# Designing a nanobody against ribosome-binding factor A

The target is ribosome-binding factor A from Actinomycetota: MMARHSQRHNKPARRFDRSDRLNELLTRILAEEIELIDDERLTLATITGVSTDRDLTKAKVYVTGMSDDDSLLEAFVGNRQRFQHAIGNQSRLRRVPQLNFIIDETGRSAERIEKILRDLEIPSNE

The binder starts as this nanobody: QVQLQESGGGLVQPGGSLRLSCAASGTDFRTARMGWYRQAPGKERELVASILGESRITYAESVEGRFTISRDNVKNTLYLQMNSLKPEDTAMYYCRDINWDSWGQGTQVTVSS

Co-folded model of the target and the binder:
């Protein structure tokens, strides 16, 4: 007869760990859908991050690509329903979050990501 | 859900100036890429200028050097300063939240002697 199980730690799961798994799932679903879309504005487009809000009604989707900012955003926004449909088909979410596509500047400049973080965490005195 | 309301259009003589405003609500204004578009009669709607943050600005070639886009994140307001206006600038001008593909109702700019 096998002795039992290992000891159980009563350690709460960290909240960002659960969010990270959801955000990773959404990233994979969206990245796969990009490859199915025949739109040259999405050439080398990449989902660089997803941040879903607490109540799962909206998600920020950070994107990069070869196109200029306006063309890139137009392509993602024009395909929003298709992306949301892909999430609905491939996830167990009760509601598909509305996707907010945001140009990610990290692939072009680390200075810009520092600016964004500064604006969110430490308000400008001006 | 996003609501945009333009103002500041009007009739002006060639060489004159106007300042358009767009009040935004229901959007995360600080992170939105905002734009001004225009449509002249019989023409397709075209981008005039767009802005993200402080420095990611695009202008149509036809307005560069004459128009200035700006934003006030405290008032959630987008601006377009239009100088040295020409008759070919005559159009309905629209404010857009590009992230959500939301449009205002437009404000008419007419440049005529």
């Amino acid at each position: 007869m096998m002795a039992r199980h290992s000891q159980r730690h009563n350690k709460p799961a960290r909240r960002f760990d659960r969010s990270d798994r959801l955000n990773e799932l959404l990233t994979r679903i969206l990245a796969e859908e990009i490859e199915l879309i025949d739109d040259e504005r999405l050439t080398l487009a990449t989902i660089t991050g997803v941040s879903t809000d607490r109540d799962l009604t909206k998600a920020k989707v950070y994107v990069t690509g070869m196109s200029d900012d306006d063309s890139l955003l137009e392509a993602f926004v024009g395909n929003r329903q298709r992306f949301q449909h892909a999430i609905g088909n491939q996830s167990r979410l009760r509601r598909v979050p509305q996707l907010n596509f945001i140009i990610d500047e990290t692939g072009r400049s680390a200075e810009r990501i520092e600016k964004i973080l500064r604006d969110l965490e430490i308000p400008s005195n001006e | 859900q996003v609501q945009l309301q333009e103002s500041g259009g009007g009739l002006v003589q060639p060489g004159g100036s106007l300042r358009l405003s767009c009040a935004a609500s229901g959007t995360d204004f600080r992170t939105a890429r905002m734009g001004w578009y225009r449509q002249a009669p019989g023409k397709e709607r075209e981008l005039v200028a767009s802005i993200l943050g402080e420095s990611r600005i695009t202008y149509a070639e036809s307005v560069e050097g004459r128009f200035t886009i700006s934003r006030d994140n405290v008032k959630n307001t987008l601006y377009l300063q239009m100088n040295s206006l020409k008759p070919e600038d005559t159009a309905m001008y629209y404010c857009r939240d590009i992230n959500w593909d939301s449009w205002g109702q437009g404000t008419q700019v007419t440049v005529s002697s």

The site has a helical part, with acidic Asp69, Asp70 and Glu74 beside Leu73 and Arg80, and a strand part, with Lys58, Lys60 and the stretch from Gln98 to Ile103. Residues are numbered sequentially along each chain, without an antibody scheme, and all mutations are in the binder. Every structure and effect described here is computed rather than measured.

1. Do aspartate in place of Arg30 and tyrosine in place of Trp100 reduce predicted affinity? Yes, they do, and the starting design remains the running best. Arg30 in CDR1 has no steady contact, whereas Trp100 in CDR3 rests against the target's Arg80, Gln98, Leu99 and Asn100. A smaller ring may cover that patch less well, but the variant cannot be placed reliably.

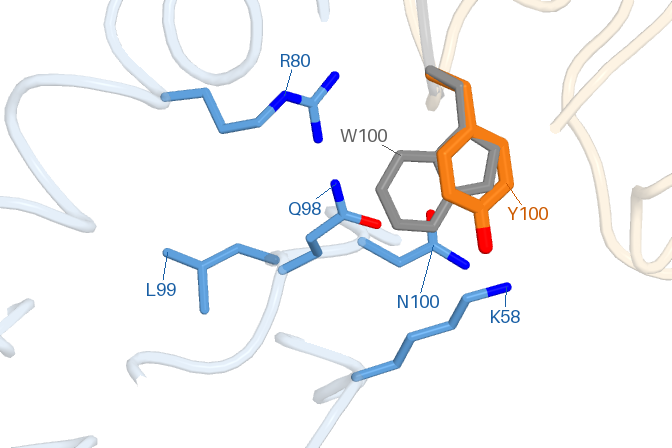
Tyrosine (orange) in place of Trp100 (gray), overlaid on the earlier pose, with target Arg80, Gln98 and Asn100 (blue). Here and below, any dashes link polar atoms that lie close in one sampled model; the text counts only contacts that most of the models share.

2. Are asparagine in place of Arg96 and glutamate in place of Ile98 tolerated? No, predicted affinity falls sharply. Arg96 forms a salt bridge with target Glu74, and Ile98 lies against target Leu73. The new pose is uncertain, but removing a positive charge and adding a negative one probably suits this acidic helix poorly.

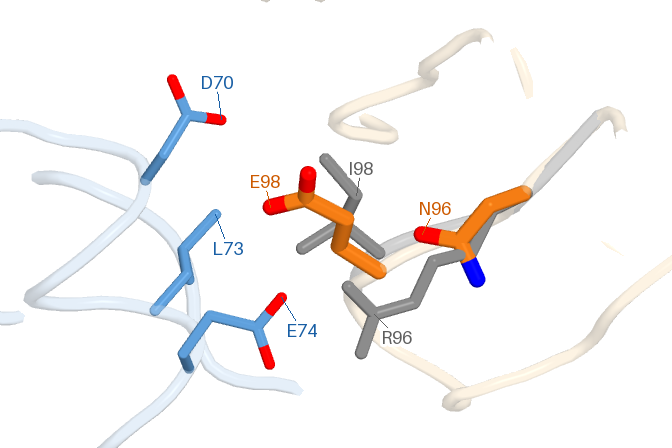
Asparagine in place of Arg96 and glutamate in place of Ile98, overlaid on the earlier pose by target Leu73 and Glu74.

3. Does the variant with serine in place of Thr31 and glycine in place of Asp101 outperform the running best? Yes, it is predicted to bind far better, and both mutations carry forward. Ser31 settles against target Ile102, where threonine has no steady contact, while position 101 only grazes target Val77 either way. Binder Asn99 and Trp100 gain packing against target Phe101 and Lys58, respectively. Smaller side chains may let the loops sit closer, though neither mutation can be credited alone.

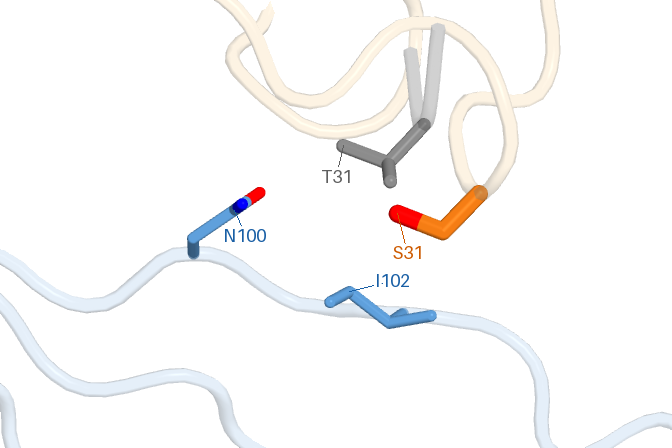
Serine in place of Thr31, with target Asn100 and Ile102.

4. Are tryptophan in place of Ile98 and tyrosine in place of Asn99 bad news? Yes, modelled binding is far worse. In the running best, Ile98 touches target Leu73, and Asn99 hydrogen-bonds with target Arg80 and the backbone of target Phe101. No dependable pose emerges, but two large rings could crowd this close approach.

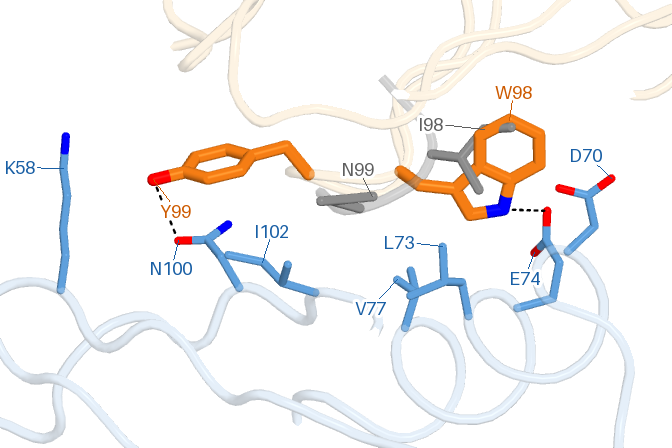
Tryptophan in place of Ile98 and tyrosine in place of Asn99, with target Leu73, Val77 and Asn100.

5. Do proline in place of Arg33 and methionine in place of Arg56 lower predicted affinity? Yes, greatly. Both arginines form salt bridges with target Asp69, and Arg33 also pairs with target Asp70. Pro33 keeps only the contact with target Leu73, and Met56 in CDR2 lies against target Glu105. Neutral packing apparently cannot make up for the lost charge pairs.

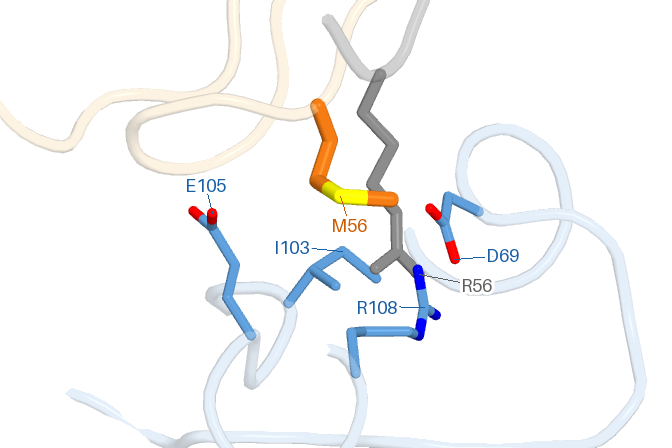
Methionine in place of Arg56, with target Asp69 and Glu105.

6. Can the binder accept glutamate in place of Asp28 and leucine in place of Asn99? No, the predicted loss is large, and the pose is unresolved. Asp28 pairs with target Lys60, and glutamate keeps the charge but lengthens the reach. Leucine lacks the polar side chain that lets Asn99 bond to the backbone of target Phe101. Either change could be responsible.

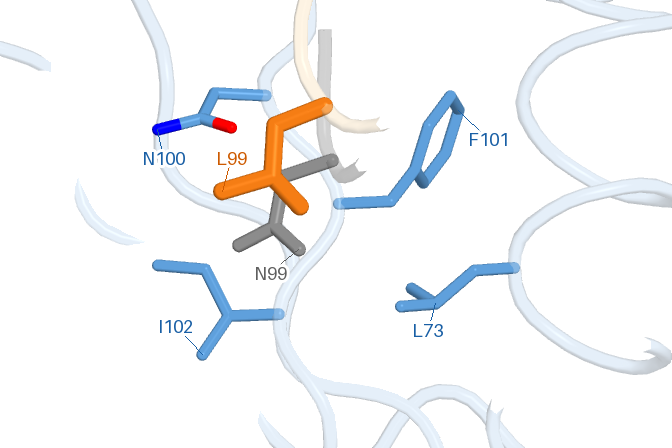
Leucine in place of Asn99, with target Leu73 and Phe101.

7. Do tyrosine in place of Arg33 and threonine in place of Trp100 improve on the running best? No, the variant is predicted to bind far worse. Its placement is unclear, but tyrosine cannot form salt bridges with target Asp69 and Asp70, and threonine seems too small to cover the strand surface beneath the tryptophan.

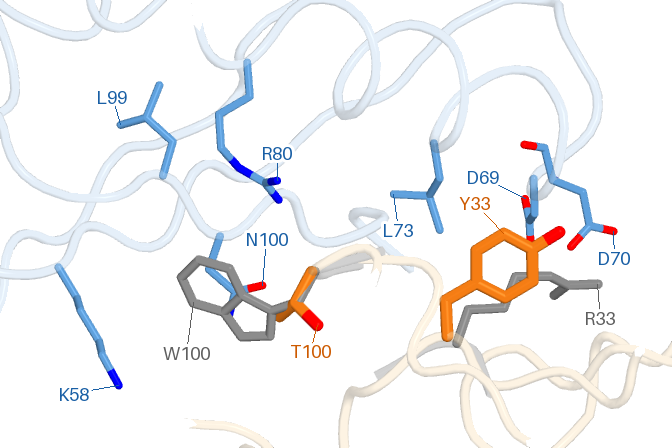
Tyrosine in place of Arg33 and threonine in place of Trp100, overlaid on the earlier pose by target Asp69, Asp70 and Leu99.

8. Do lysine in place of Thr58 and alanine in place of Arg96 spell trouble? Yes, computed binding is much weaker. Thr58 only brushes target Asp70, and the new lysine gains a salt bridge with target Asp68. However, Ala96 gives up the bridge to target Glu74, and binder Asp28 and Leu52 lose target Lys60 and Ile103, respectively. These losses seem to outweigh the gain.

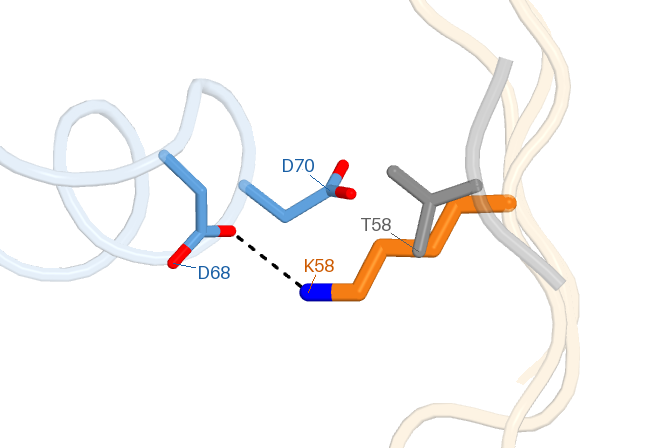
Lysine in place of Thr58, with target Asp68 and Asp70.

9. Do glutamate in place of Asp28 and lysine in place of Arg96 reduce predicted affinity? Yes, by a wide margin. The original residues pair with target Lys60 and Glu74, respectively, and both mutations preserve charge. Side-chain geometry may matter, but without a trustworthy pose the contacts do not explain the drop.

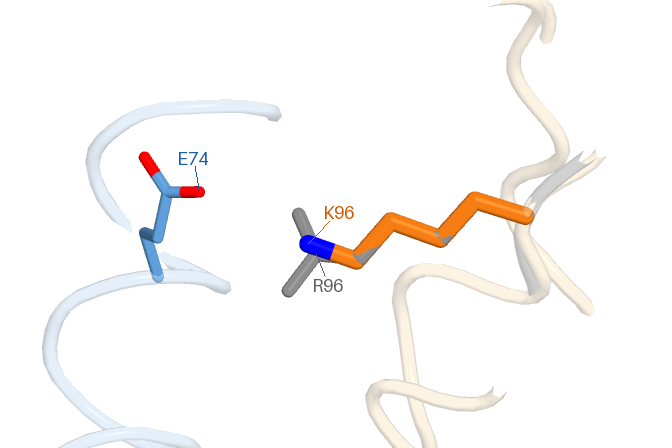
Lysine in place of Arg96, overlaid on the earlier pose by target Glu74.

10. Are glycine in place of Ser31 and tyrosine in place of Arg56 tolerated? No, expected affinity drops steeply. Gly31 loses the contact with target Ile102, and Tyr56 trades the salt bridge with target Asp69 for glancing contacts with target Arg108, Arg112 and Asp119. Binder Asp28 and Leu52 also lose their partners, suggesting that the nanobody shifts.

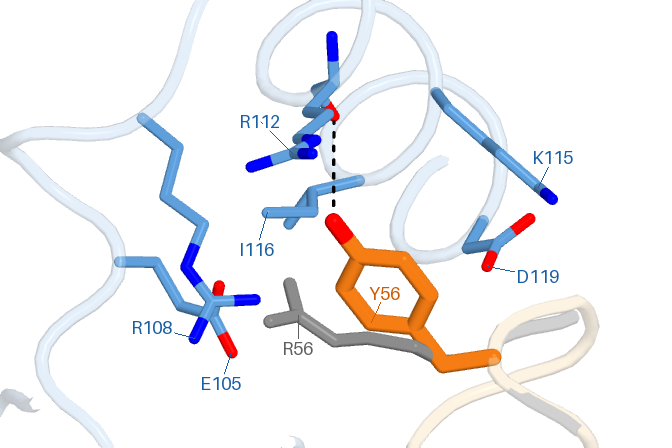
Tyrosine in place of Arg56, with the old binder overlaid on the new pose by target Arg108, Arg112 and Asp119.

11. Does the variant with isoleucine in place of Arg56 and tyrosine in place of Trp100 beat the running best? No, its predicted binding falls far short. Ile56 loses the bridge to target Asp69. Tyr100 still meets target Gln98 and Asn100 but no longer reaches target Lys58, Arg80 or Leu99, so both parts of the site lose contacts.

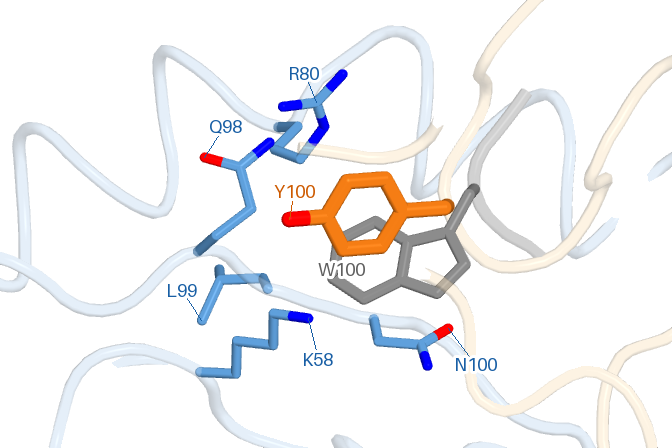
Tyrosine in place of Trp100, with target Lys58, Arg80, Gln98, Leu99 and Asn100.

12. Are serine in place of Gly26 and lysine in place of Arg96 bad news? No, predicted binding improves, and this becomes the running best. Position 26 has no steady contact before or after, and Lys96 only grazes target Glu74, the arginine's salt-bridge partner. The benefit may be indirect, since binder Asp28 gains a hydrogen bond to target Asn100 and binder Asn99 meets target Leu73. Lysine's acceptance here casts suspicion on Glu28 in variant 9.

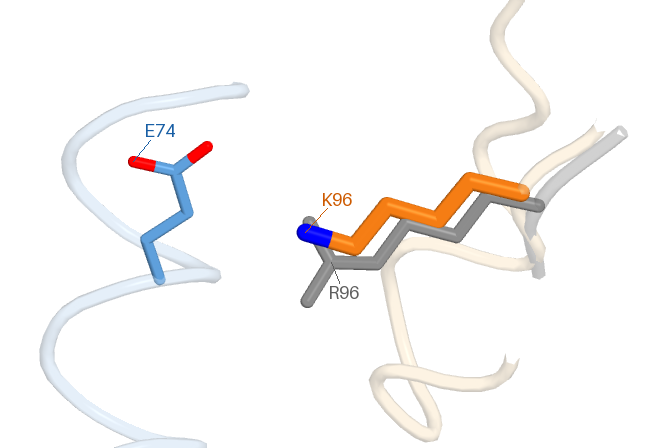
Lysine in place of Arg96, with target Glu74.

13. Do glycine in place of Arg33 and proline in place of Arg56 weaken predicted binding? Yes, severely, and no reliable pose remains. Neither residue can replace the arginines' salt bridges to target Asp69 and Asp70. Flexible glycine and rigid proline may also distort the loops.

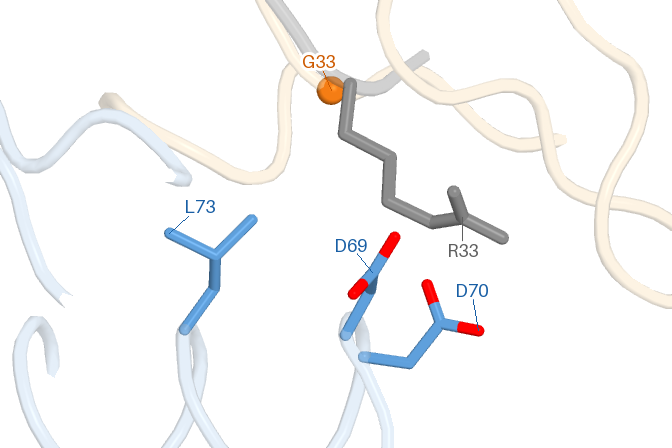
Glycine in place of Arg33, overlaid on the earlier pose by target Asp69, Asp70 and Leu73.

14. Can the binder take valine in place of Thr58 and histidine in place of Trp100 without cost? No, predicted affinity is far lower. Thr58 hardly meets target Asp70, whereas Trp100 spreads over target Gln98, Leu99 and Asn100. The smaller ring is therefore the likelier cause, although the variant's pose is uncertain.

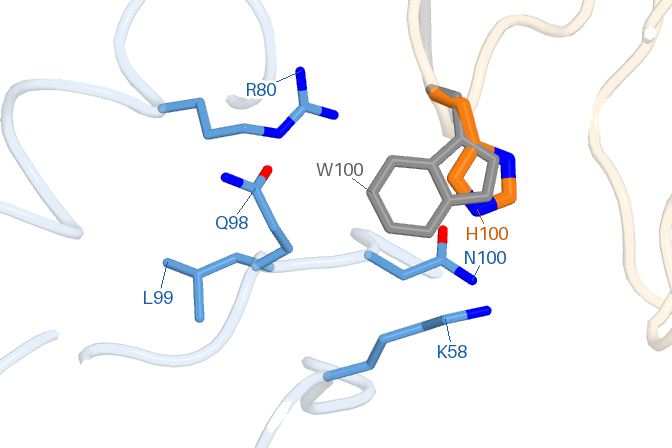
Histidine in place of Trp100, overlaid on the earlier pose by target Gln98, Leu99 and Asn100.

15. Do glycine in place of Ile98 and serine in place of Asn99 outdo the running best? Yes, modelled binding improves, and both are kept. Gly98 gives up isoleucine's packing and only skims target Leu73 and Val77. Ser99 loses asparagine's bond to target Arg80, but keeps a hydrogen bond to the backbone of target Phe101 and adds another from its own backbone. Binder Lys96 now forms a salt bridge with target Glu74. Small residues plausibly let CDR3 lie closer to the strand.

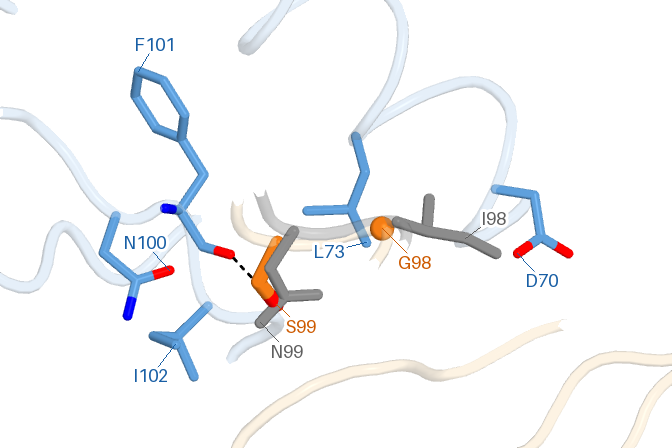
Glycine in place of Ile98 and serine in place of Asn99, with target Leu73 and Phe101.

16. Do alanine in place of Ser31 and tryptophan in place of Arg33 do harm? Yes, predicted binding is worse. Ala31 still touches target Ile102, and Trp33 still covers target Asp69, Asp70 and Leu73. However, the arginine's salt bridges vanish, as does the hydrogen bond from binder Ser50 to target Asp70. This suggests that position 33 needs charge as well as packing.

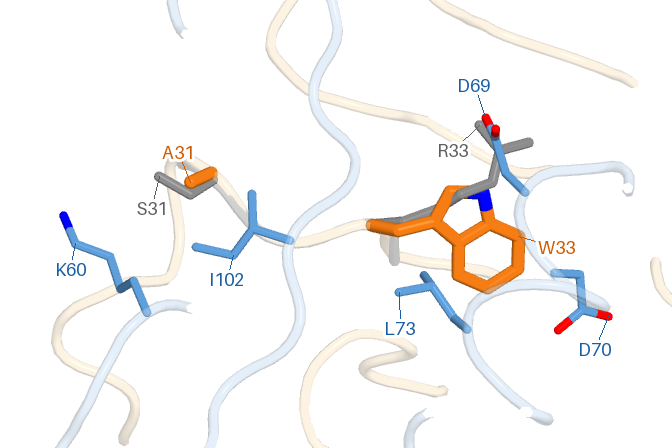
Alanine in place of Ser31 and tryptophan in place of Arg33, with target Asp69, Asp70, Leu73 and Ile102.

The best design overall is variant 15, which has a confidently modelled interface and is predicted to bind far better than the start. It carries Ser26, Ser31, Lys96, Gly98, Ser99 and Gly101: QVQLQESGGGLVQPGGSLRLSCAASSTDFRSARMGWYRQAPGKERELVASILGESRITYAESVEGRFTISRDNVKNTLYLQMNSLKPEDTAMYYCKDGSWGSWGQGTQVTVSS

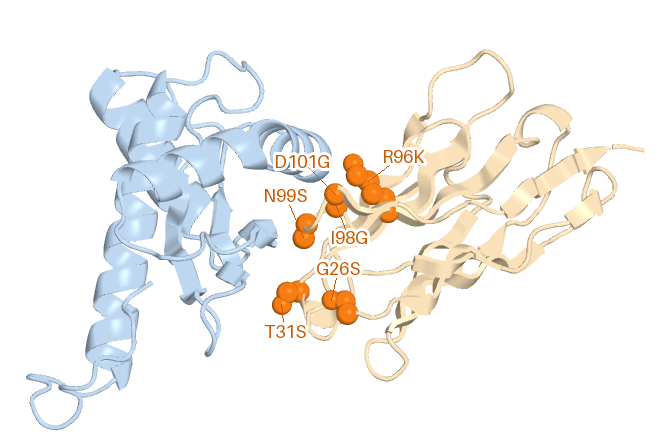
The final complex, with the target pale blue, the binder pale orange and the side chains that differ from the start as orange spheres.

What does this target want from a binder? Along the acidic helix, the predictions favor positive side chains: binder Arg33 against target Asp69 and Asp70, binder Arg56 against target Asp69, and lysine or arginine at position 96 against target Glu74. Binder Ser50 adds a hydrogen bond to target Asp70.

Along the strands, they favor the broad ring of binder Trp100, preceded by small Gly98 and Ser99, with the serine bonding to the backbone of target Phe101. The binder's Asp28, Ser31 and Leu52 complete this side by meeting target Lys60, Ile102 and Ile103, respectively.

The predictions discourage neutral residues at binder positions 33, 56 and 96, smaller replacements for Trp100, bulky rings at 98 and 99, and glutamate at 28. Because the mutations come in pairs, each single-position preference remains an inference.